# Substitutions in a minibinder against a LysR substrate-binding protein

The starting design is a 65-residue minibinder with three helices. The first two rest against a largely hydrophobic helix of the target, the LysR family transcriptional regulator substrate-binding protein of Lactobacillus intestinalis.

Target sequence, possibly a single domain: MPLYNEEIIGITRKDHPLTQYPQVSLTDLLPYHLITYFSQTSIGKKITSTFLNYNSNLSIAGEGNDELSLATQVLANDVVGIVVNNHFLDSFDIAKIKINLPKNTRTVFLAYNPKVKMSQSIQLLINLMNKNKA

Starting design: SMLEFLIDLFAAARRSVREAFARGTASPEWLREMKKAVESIYREFQIDDPEYKERYRRALDALNQ

Predicted structure:
Amino acid sequence: MPLYNEEIIGITRKDHPLTQYPQVSLTDLLPYHLITYFSQTSIGKKITSTFLNYNSNLSIAGEGNDELSLATQVLANDVVGIVVNNHFLDSFDIAKIKINLPKNTRTVFLAYNPKVKMSQSIQLLINLMNKNKA
Amino acid sequence: SMLEFLIDLFAAARRSVREAFARGTASPEWLREMKKAVESIYREFQIDDPEYKERYRRALDALNQ
């Protein structure tokens, strides 16, 4: 039954300063605007509360329905996405940032495990848009 | 949801095309490939939703300039 260890990660553009580190702490995120799942969702509430309970000065807002929408916003803006790691993200031109979270927070995030495989047409469109960015 | 994702994806495609025209980077080859990809997604995900259909139509209009 090893399906429940989904990791919460950061996602950024590949030129983001955080990409220089093998992992980051929540304190390392203070300089940046963080986006995550909408606060009315269970996962969004938990992520936002966990981060703000750690440090109320963290700039975090619920801006997306899922990690794919958040990845699209990360590519368009200078923000850090806070998402559940999954293989859908491998099709985006983004960097995955390992975040050092307290172990007791991982169990709360395990219910989110999308099984939908991204189609080749979606991957192609995303790649084409990425190629035409400044 | 997949529906919401695809709606946002077509809106992003339309914005990308409009920005590429503004930057002068909307080459004929890039536009052709973008159109193929947008059309392929619509054929693959035959969703009976008015906003989905409208966002597809607007993305195509931008690509057919």
């Amino acid at each position: 039954m090893p399906l429940y260890n989904e990791e919460i990660i950061g996602i950024t553009r590949k030129d983001h300063p955080l990409t220089q580190y093998p992992q980051v702490s929540l304190t390392d995120l203070l300089p940046y605007h963080l986006i995550t799942y909408f606060s009315q969702t269970s996962i969004g509430k938990k992520i936002t509360s966990t981060f703000l309970n750690y440090n109320s000065n963290l700039s975090i807002a619920g801006e997306g329905n899922d990690e794919l929408s958040l990845a699209t916003q990360v590519l368009a803006n200078d923000v850090v996405g806070i998402v559940v790691n999954n293989h859908f993200l491998d099709s985006f031109d983004i960097a995955k940032i390992k975040i050092n979270l307290p172990k007791n927070t991982r169990t709360v995030f395990l219910a989110y495990n999308p099984k939908v495989k991204m189609s080749q047409s979606i991957q192609l469109l995303i790649n084409l848009m990425n190629k035409n960015k400044a | 949801s997949m529906l919401e994702f695809l709606i946002d994806l077509f809106a992003a495609a339309r914005r990308s095309v409009r920005e590429a025209f503004a930057r002068g980077t909307a080459s004929p080859e890039w536009l052709r490939e973008m159109k193929k990809a947008v059309e392929s997604i619509y054929r693959e995900f035959q969703i009976d939703d008015p906003e989905y259909k409208e966002r597809y139509r607007r993305a195509l209009d931008a690509l057919n300039q």

Binder Phe5, Leu9, Met34, Ile41 and their neighbours cover target Ile122, Leu125, Leu128 and Met129. Around this patch, binder Arg23 and Thr25 hydrogen-bond to target Asn132, Trp30 to the target's Leu128 backbone, and Glu44 to target Ser119.

All structures and binding effects here come from computation rather than experiment. Each variant is compared with its parent, the best design so far, and substitutions are always in the binder.

## Phe5Asp and Val38Leu

Phe5Asp with Val38Leu leaves predicted binding about unchanged, and the parent stays. Position 5 loses target Ile122, while Leu38 still meets target Leu125. The binder shifts and its Asp8 reaches target Ser42 and Lys46, perhaps offsetting the lost packing.

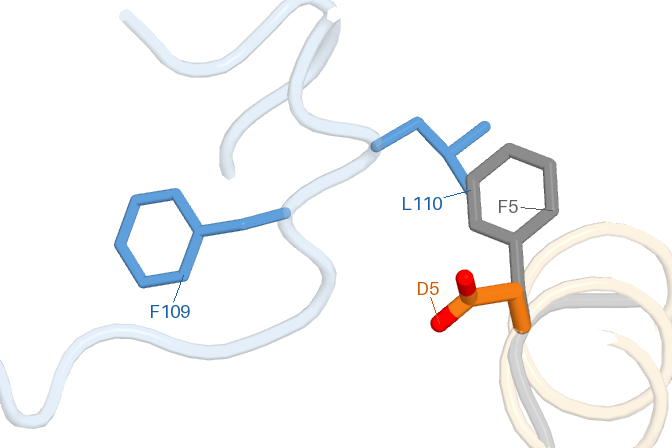
Phe5Asp near target Phe109 and Leu110, with the old side chain gray, the new one orange and target residues blue. These views use one predicted model apiece and draw its polar contacts as dashes; the text counts only contacts that most of the models share.

## Trp30Tyr and Phe45Ala

Trp30Tyr and Phe45Ala are predicted to diminish binding. Tyrosine keeps the contact with target Asn132 but loses the indole's hydrogen bond to the Leu128 backbone. Alanine no longer reaches target Ile122. Either loss could matter.

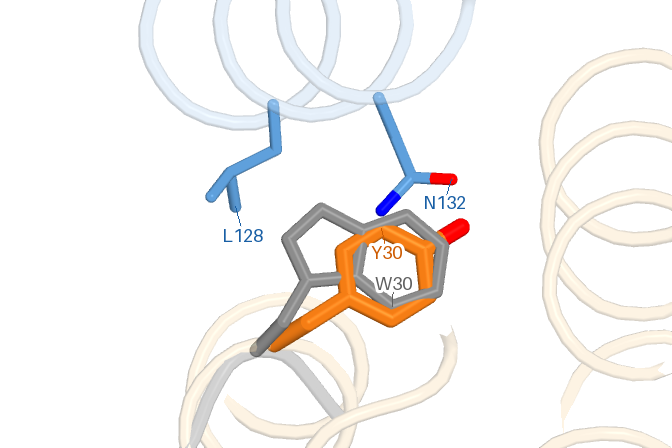
Trp30Tyr beside target Leu128 and Asn132.

## Phe5Lys and Ala12Phe

With Phe5Lys and Ala12Phe, the design is predicted to bind worse. Lysine gives up the packing against target Ile122, and the new phenylalanine only grazes target Met129, apparently offering little in return.

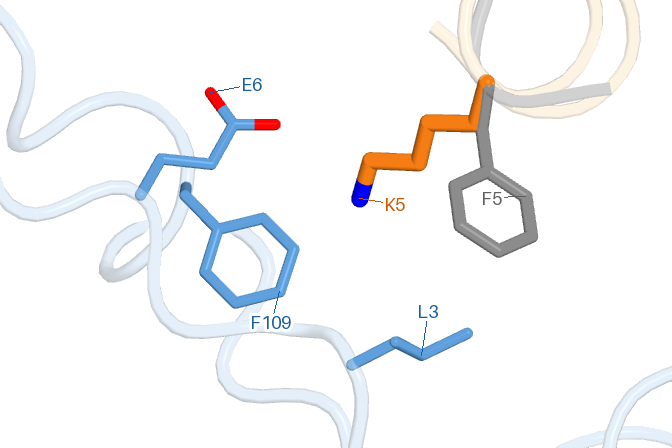
Phe5Lys with target Leu3, Glu6 and Phe109.

## Arg14Gly, Ser16Asn and Leu63Ile

Arg14Gly, Ser16Asn and Leu63Ile are predicted to boost binding greatly, and this variant becomes the parent. Serine simply lay against target Met129. Asparagine's longer amide side chain also meets target Tyr4, hydrogen-bonding to it and to the Met129 backbone.

The binder shifts, bringing its Phe5 onto target Leu3, Leu110 and Met118, although its Arg23 loses a hydrogen bond to target Asn132. Positions 14 and 63 make no lasting target contact, so Asn16 is the likeliest contributor, though it is not tested alone.

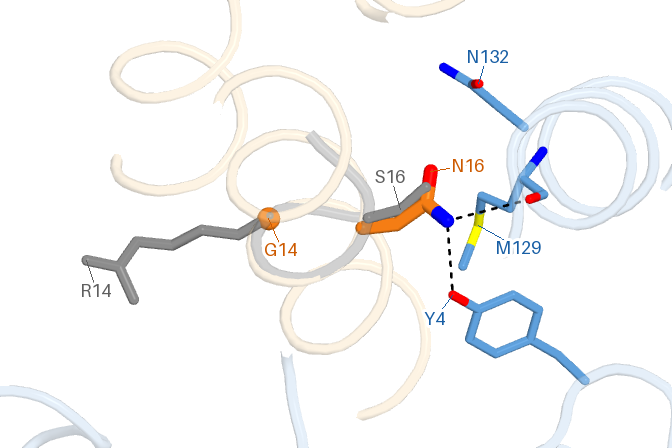
Ser16Asn and Arg14Gly with target Tyr4, Met129 and Asn132.

## Ala13Trp, Ala20Phe and Glu33Ala

The Ala13Trp, Ala20Phe and Glu33Ala variant is predicted to bind far worse and cannot be placed reliably. In the parent, Ala13 fits against target Leu125 and Met129, and Glu33 against target Leu128. Tryptophan may be too large for the space a methyl group filled.

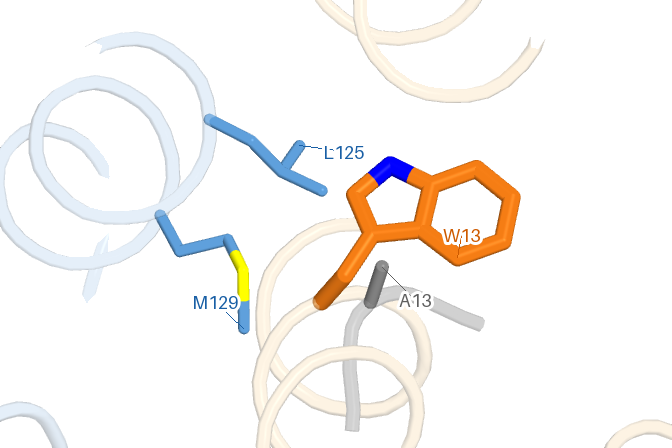
Ala13Trp overlaid on the parent's pose, with target Leu125 and Met129.

## Phe5Trp and Asn16Trp

Phe5Trp and Asn16Trp are predicted to diminish binding sharply. Both indoles pack and hydrogen-bond to the target backbone, but position 16 loses its hydrogen bond to target Tyr4. Binder Leu9, Phe10 and Ala13 also lose contacts, suggesting that the bulky rings disturb helix 1's fit.

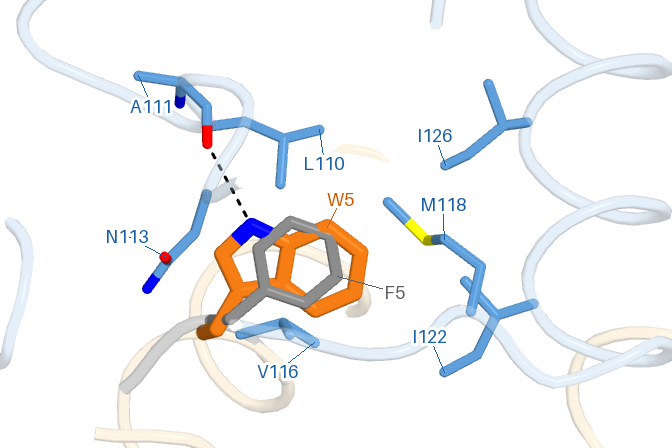
Phe5Trp among target Leu110, Ala111, Met118, Ile122 and Ile126.

## Met2Val, Ala12Leu and Ile41Ser

Much worse binding is predicted for Met2Val, Ala12Leu and Ile41Ser. Positions 2 and 12 keep their target partners, Val116 and Tyr4, though binder Asn16 stops packing against Tyr4. Small, polar Ser41 scarcely reaches target Ser121, Ile122 and Leu125, probably leaving a gap where isoleucine sat.

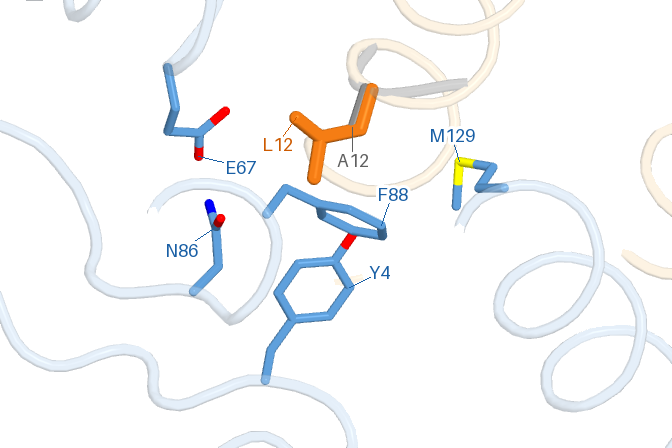
Ala12Leu with target Tyr4, Glu67 and Met129.

## Asp8Ser, Arg15Trp and Ala37Ile

Asp8Ser, Arg15Trp and Ala37Ile are predicted to diminish binding greatly. Two salt bridges disappear, from Asp8 to target Lys46 and from Arg15 to target Glu6. Ile37 touches more of the target helix, but the binder shifts and its Met2 and Phe5 leave target Val116.

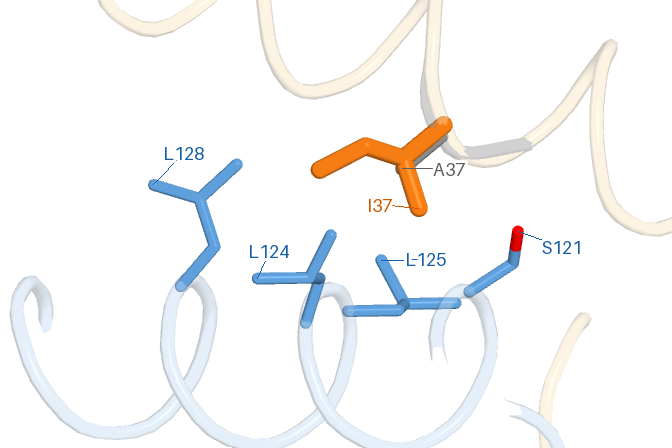
Ala37Ile against target Ser121, Leu124, Leu125 and Leu128.

## Ile7Thr and Ala13Ile

The variant carrying Ile7Thr and Ala13Ile is predicted to bind worse. Position 7 is peripheral. Ile13 retains target Leu125 and Met129, but binder Leu9 and Phe10 lose packing, as though the branched side chain props the helix away.

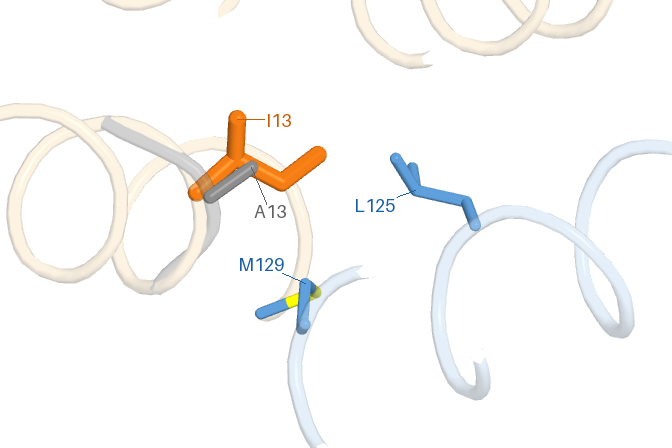
Ala13Ile against target Leu125 and Met129.

## Arg23Glu, Ile41Asp and Arg58Leu

Predicted binding falls steeply with Arg23Glu, Ile41Asp and Arg58Leu, and no dependable pose emerges. Asp41 would bury a charge against target Ile122 and Leu125. Leu58 cannot keep arginine's salt bridge to target Asp66, and Glu23 reverses the charge beside target Asn132.

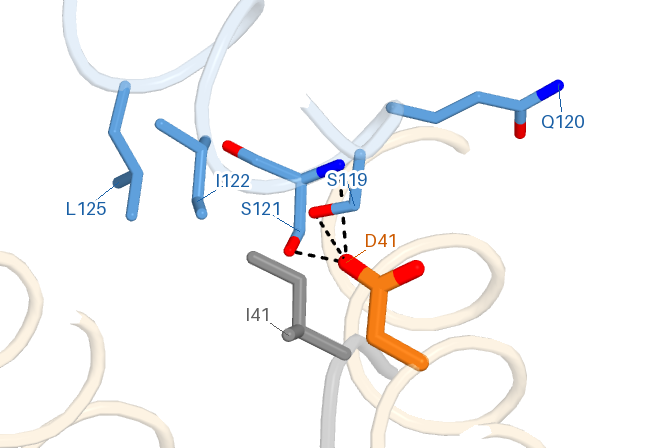
Ile41Asp with target Ser121, Ile122 and Leu125.

## Thr25Tyr and Trp30Gln

Thr25Tyr and Trp30Gln give a variant predicted to bind far worse, with its placement uncertain. Both original residues hold target Asn132, threonine through hydrogen bonds and tryptophan through packing, so replacing them may release this edge of the interface.

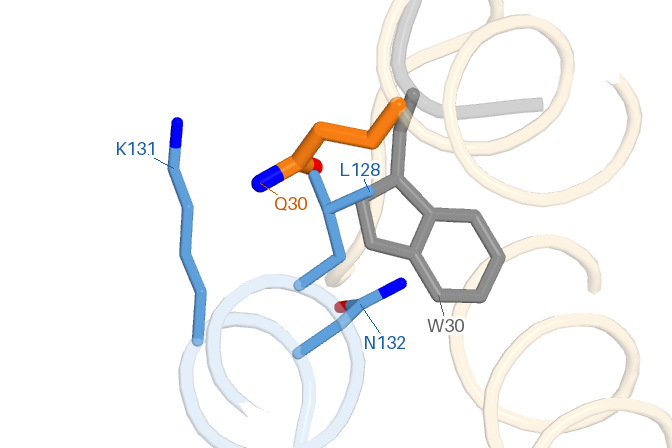
Trp30Gln overlaid on the parent's pose, with target Leu128, Lys131 and Asn132.

## Asp8Tyr, Leu9Val and Trp30Ser

Asp8Tyr, Leu9Val and Trp30Ser are predicted to diminish binding severely. Without a trustworthy pose, only the parent offers clues. The substitutions remove the charge facing target Lys46, shorten a leucine central to the hydrophobic patch, and delete the indole that bonds to target Leu128.

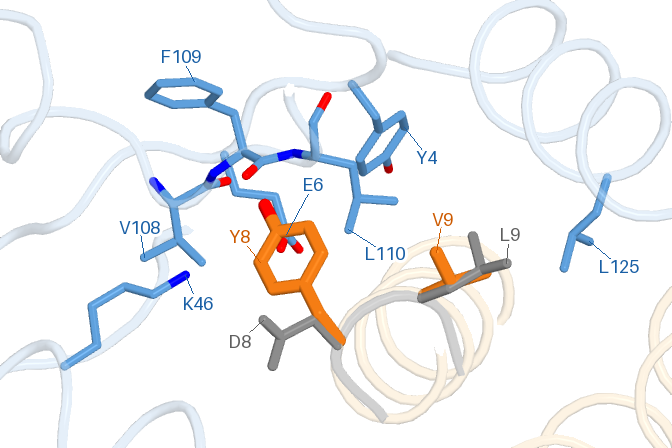
Asp8Tyr and Leu9Val overlaid on the parent's pose, with target Lys46, Leu110 and Leu125.

## Asn16Ala and Ala37Val

With Asn16Ala and Ala37Val, the design is predicted to bind much worse. Ala16 still touches target Met129 but cannot form the amide's hydrogen bonds, which supports a role for Asn16. Val37 adds contact with target Ser121 and Leu128, while binder Phe5, Leu6 and Asp8 lose interactions.

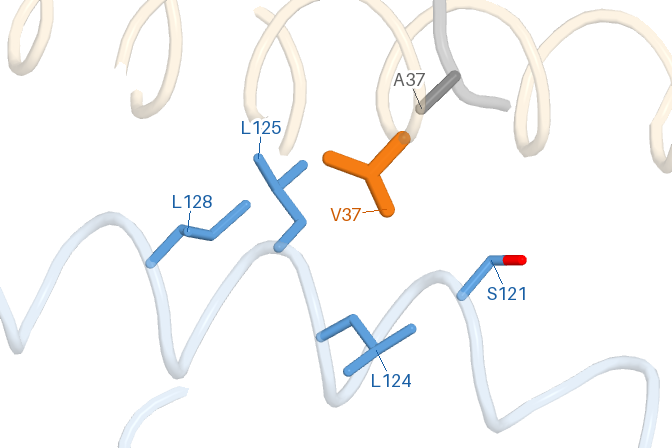
Ala37Val against target Ser121, Leu124, Leu125 and Leu128.

## Glu19Asp and Val38Ile

Glu19Asp and Val38Ile are predicted to boost binding strongly, and both pass into the new parent. The shorter aspartate keeps glutamate's contacts with target Asn86 and His87 and adds a hydrogen bond to the histidine side chain. Ile38 stays on target Leu125, perhaps filling the space better. Binder Arg23 also regains its bond to the side chain of target Asn132. The two substitutions' contributions cannot be separated.

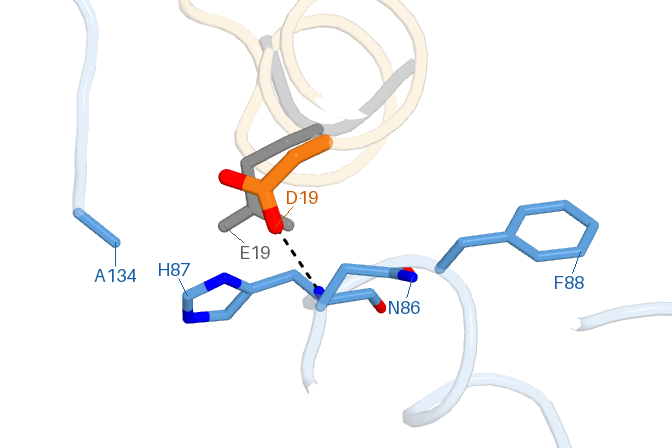
Glu19Asp beside target Asn86, His87 and Phe88.

## Met2Phe, Trp30Ser and Ile41Met

Far worse binding is predicted for Met2Phe, Trp30Ser and Ile41Met, with no reliable placement. Serine probably cannot replace the indole at target Leu128 and Asn132. The other substitutions reshape side chains that fitted against target Val116 and Ile122, and may also contribute.

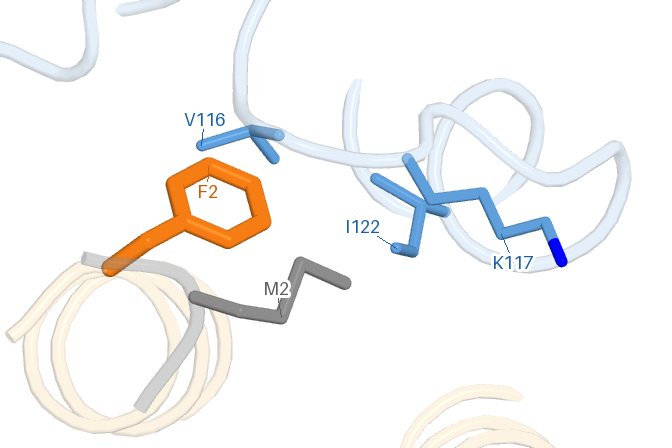
Met2Phe overlaid on the parent's pose, with target Val116, Lys117 and Ile122.

## Trp30Phe, Glu44Lys and Arg58Phe

Trp30Phe, Glu44Lys and Arg58Phe are predicted to diminish binding greatly. Each removes a polar link. Phe30 has no ring NH for the target's Leu128 backbone, Lys44 touches target Ser119 without hydrogen-bonding, and Phe58 loses target Asn65 and Asp66. The binder shifts, and its Phe5 loses some packing.

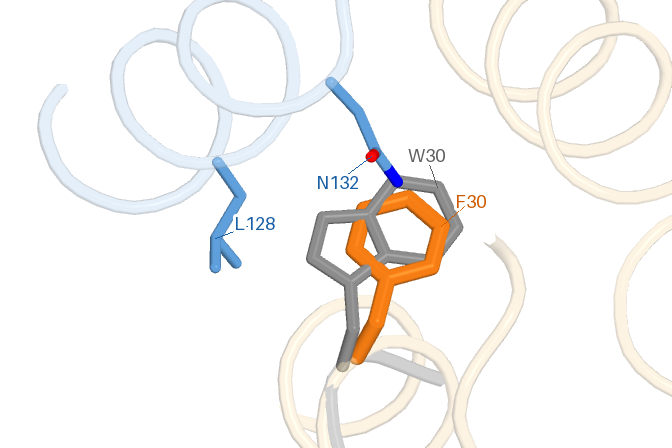
Trp30Phe beside target Leu128 and Asn132.

## Leu9Glu, Phe10Leu and Arg58Asn

The Leu9Glu, Phe10Leu and Arg58Asn variant is predicted to bind far worse, and its pose is unresolved. Glu9 would put a carboxylate among target Leu110, Ile122 and Leu125, probably at a high desolvation cost. Leu10 offers less surface for packing, and neutral Asn58 cannot form a salt bridge.

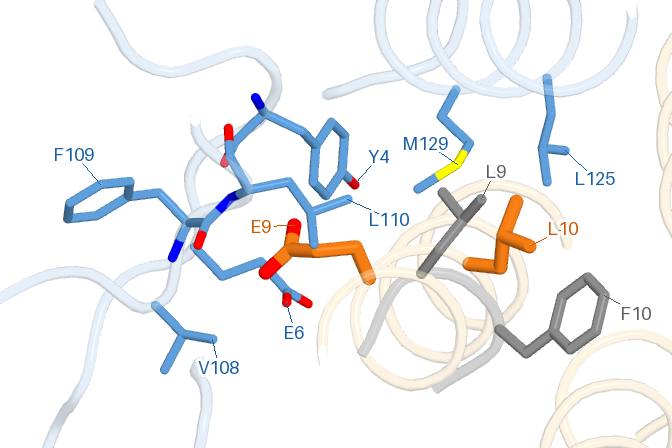
Leu9Glu and Phe10Leu overlaid on the parent's pose, with target Leu110, Leu125 and Met129.

## Asp19His and Ile38Tyr

Asp19His with Ile38Tyr is predicted to diminish binding sharply. His19 keeps the backbone hydrogen bond to target His87 but loses the side-chain one. Tyr38 still meets target Leu125, while binder Phe10 and Ala13 lose it, which suggests crowding by the ring.

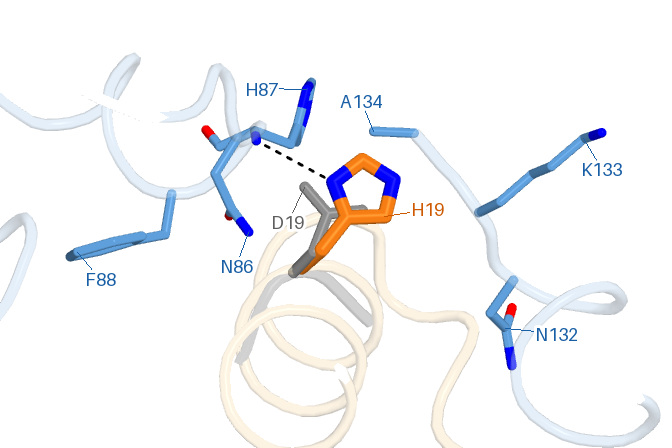
Asp19His with target Asn86, His87 and Ala134.

## Ala13Thr, Asn16Asp and Glu33Gly

Ala13Thr, Asn16Asp and Glu33Gly yield a variant predicted to bind much worse. Asp16 gains a salt bridge to target Lys133 but, lacking the amide's donor group, loses the hydrogen bonds to target Tyr4, Met129 and Asn132. Thr13 and Gly33 merely brush the target, and the binder shifts.

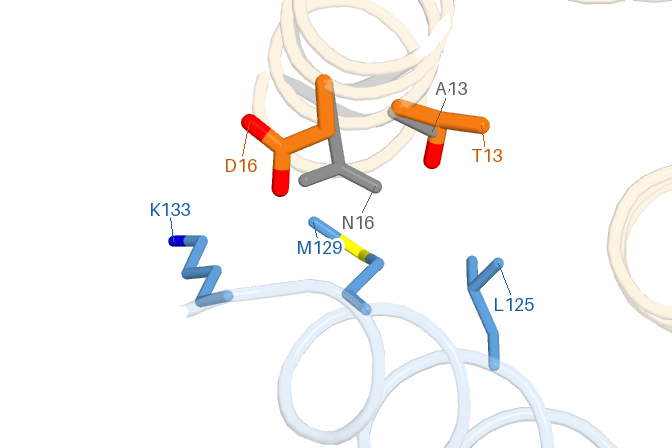
Asn16Asp and Ala13Thr with target Leu125, Met129 and Lys133.

## The resulting design and what the target wants

The best design carries Arg14Gly, Ser16Asn, Glu19Asp, Val38Ile and Leu63Ile. It is predicted to bind far better than the starting design, with a confidently modelled interface.

Final sequence: SMLEFLIDLFAAAGRNVRDAFARGTASPEWLREMKKAIESIYREFQIDDPEYKERYRRALDAINQ

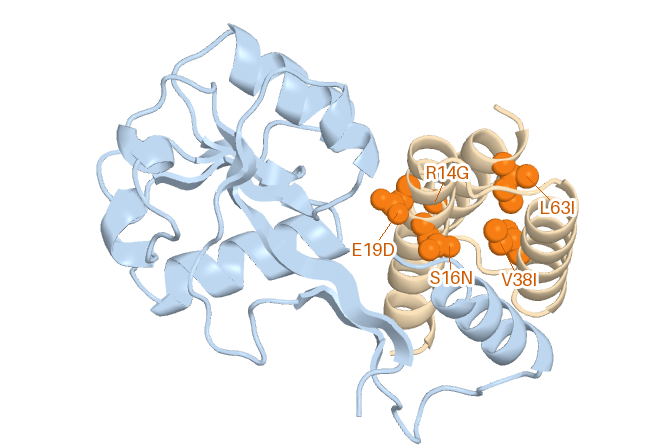
The final complex, with the target pale blue, the binder pale orange and side chains that differ from the start as orange spheres.

The predictions favor a closely fitted hydrophobic centre over target Ile122, Leu125 and Met129. The binder supplies Phe5, Leu9, Met34, Ile38 and Ile41, with small alanines at 13 and 37.

Around that centre, they favor polar side chains of the right length and chemistry: an amide at 16 for target Tyr4 and the Met129 backbone, a short acid at 19 for target His87, and an indole at 30 for the target's Leu128 backbone. Binder Arg23 and Thr25 hold target Asn132, while binder Asp8, Arg15 and Arg58 pair with target Lys46, Glu6 and Asp66, respectively.

Because substitutions come in groups, these preferences remain inferences. The predictions argue against charge at binder positions 9 and 41, added bulk at 13, large rings at 16 and 38, and trading the surrounding hydrogen bonds and salt bridges for extra packing.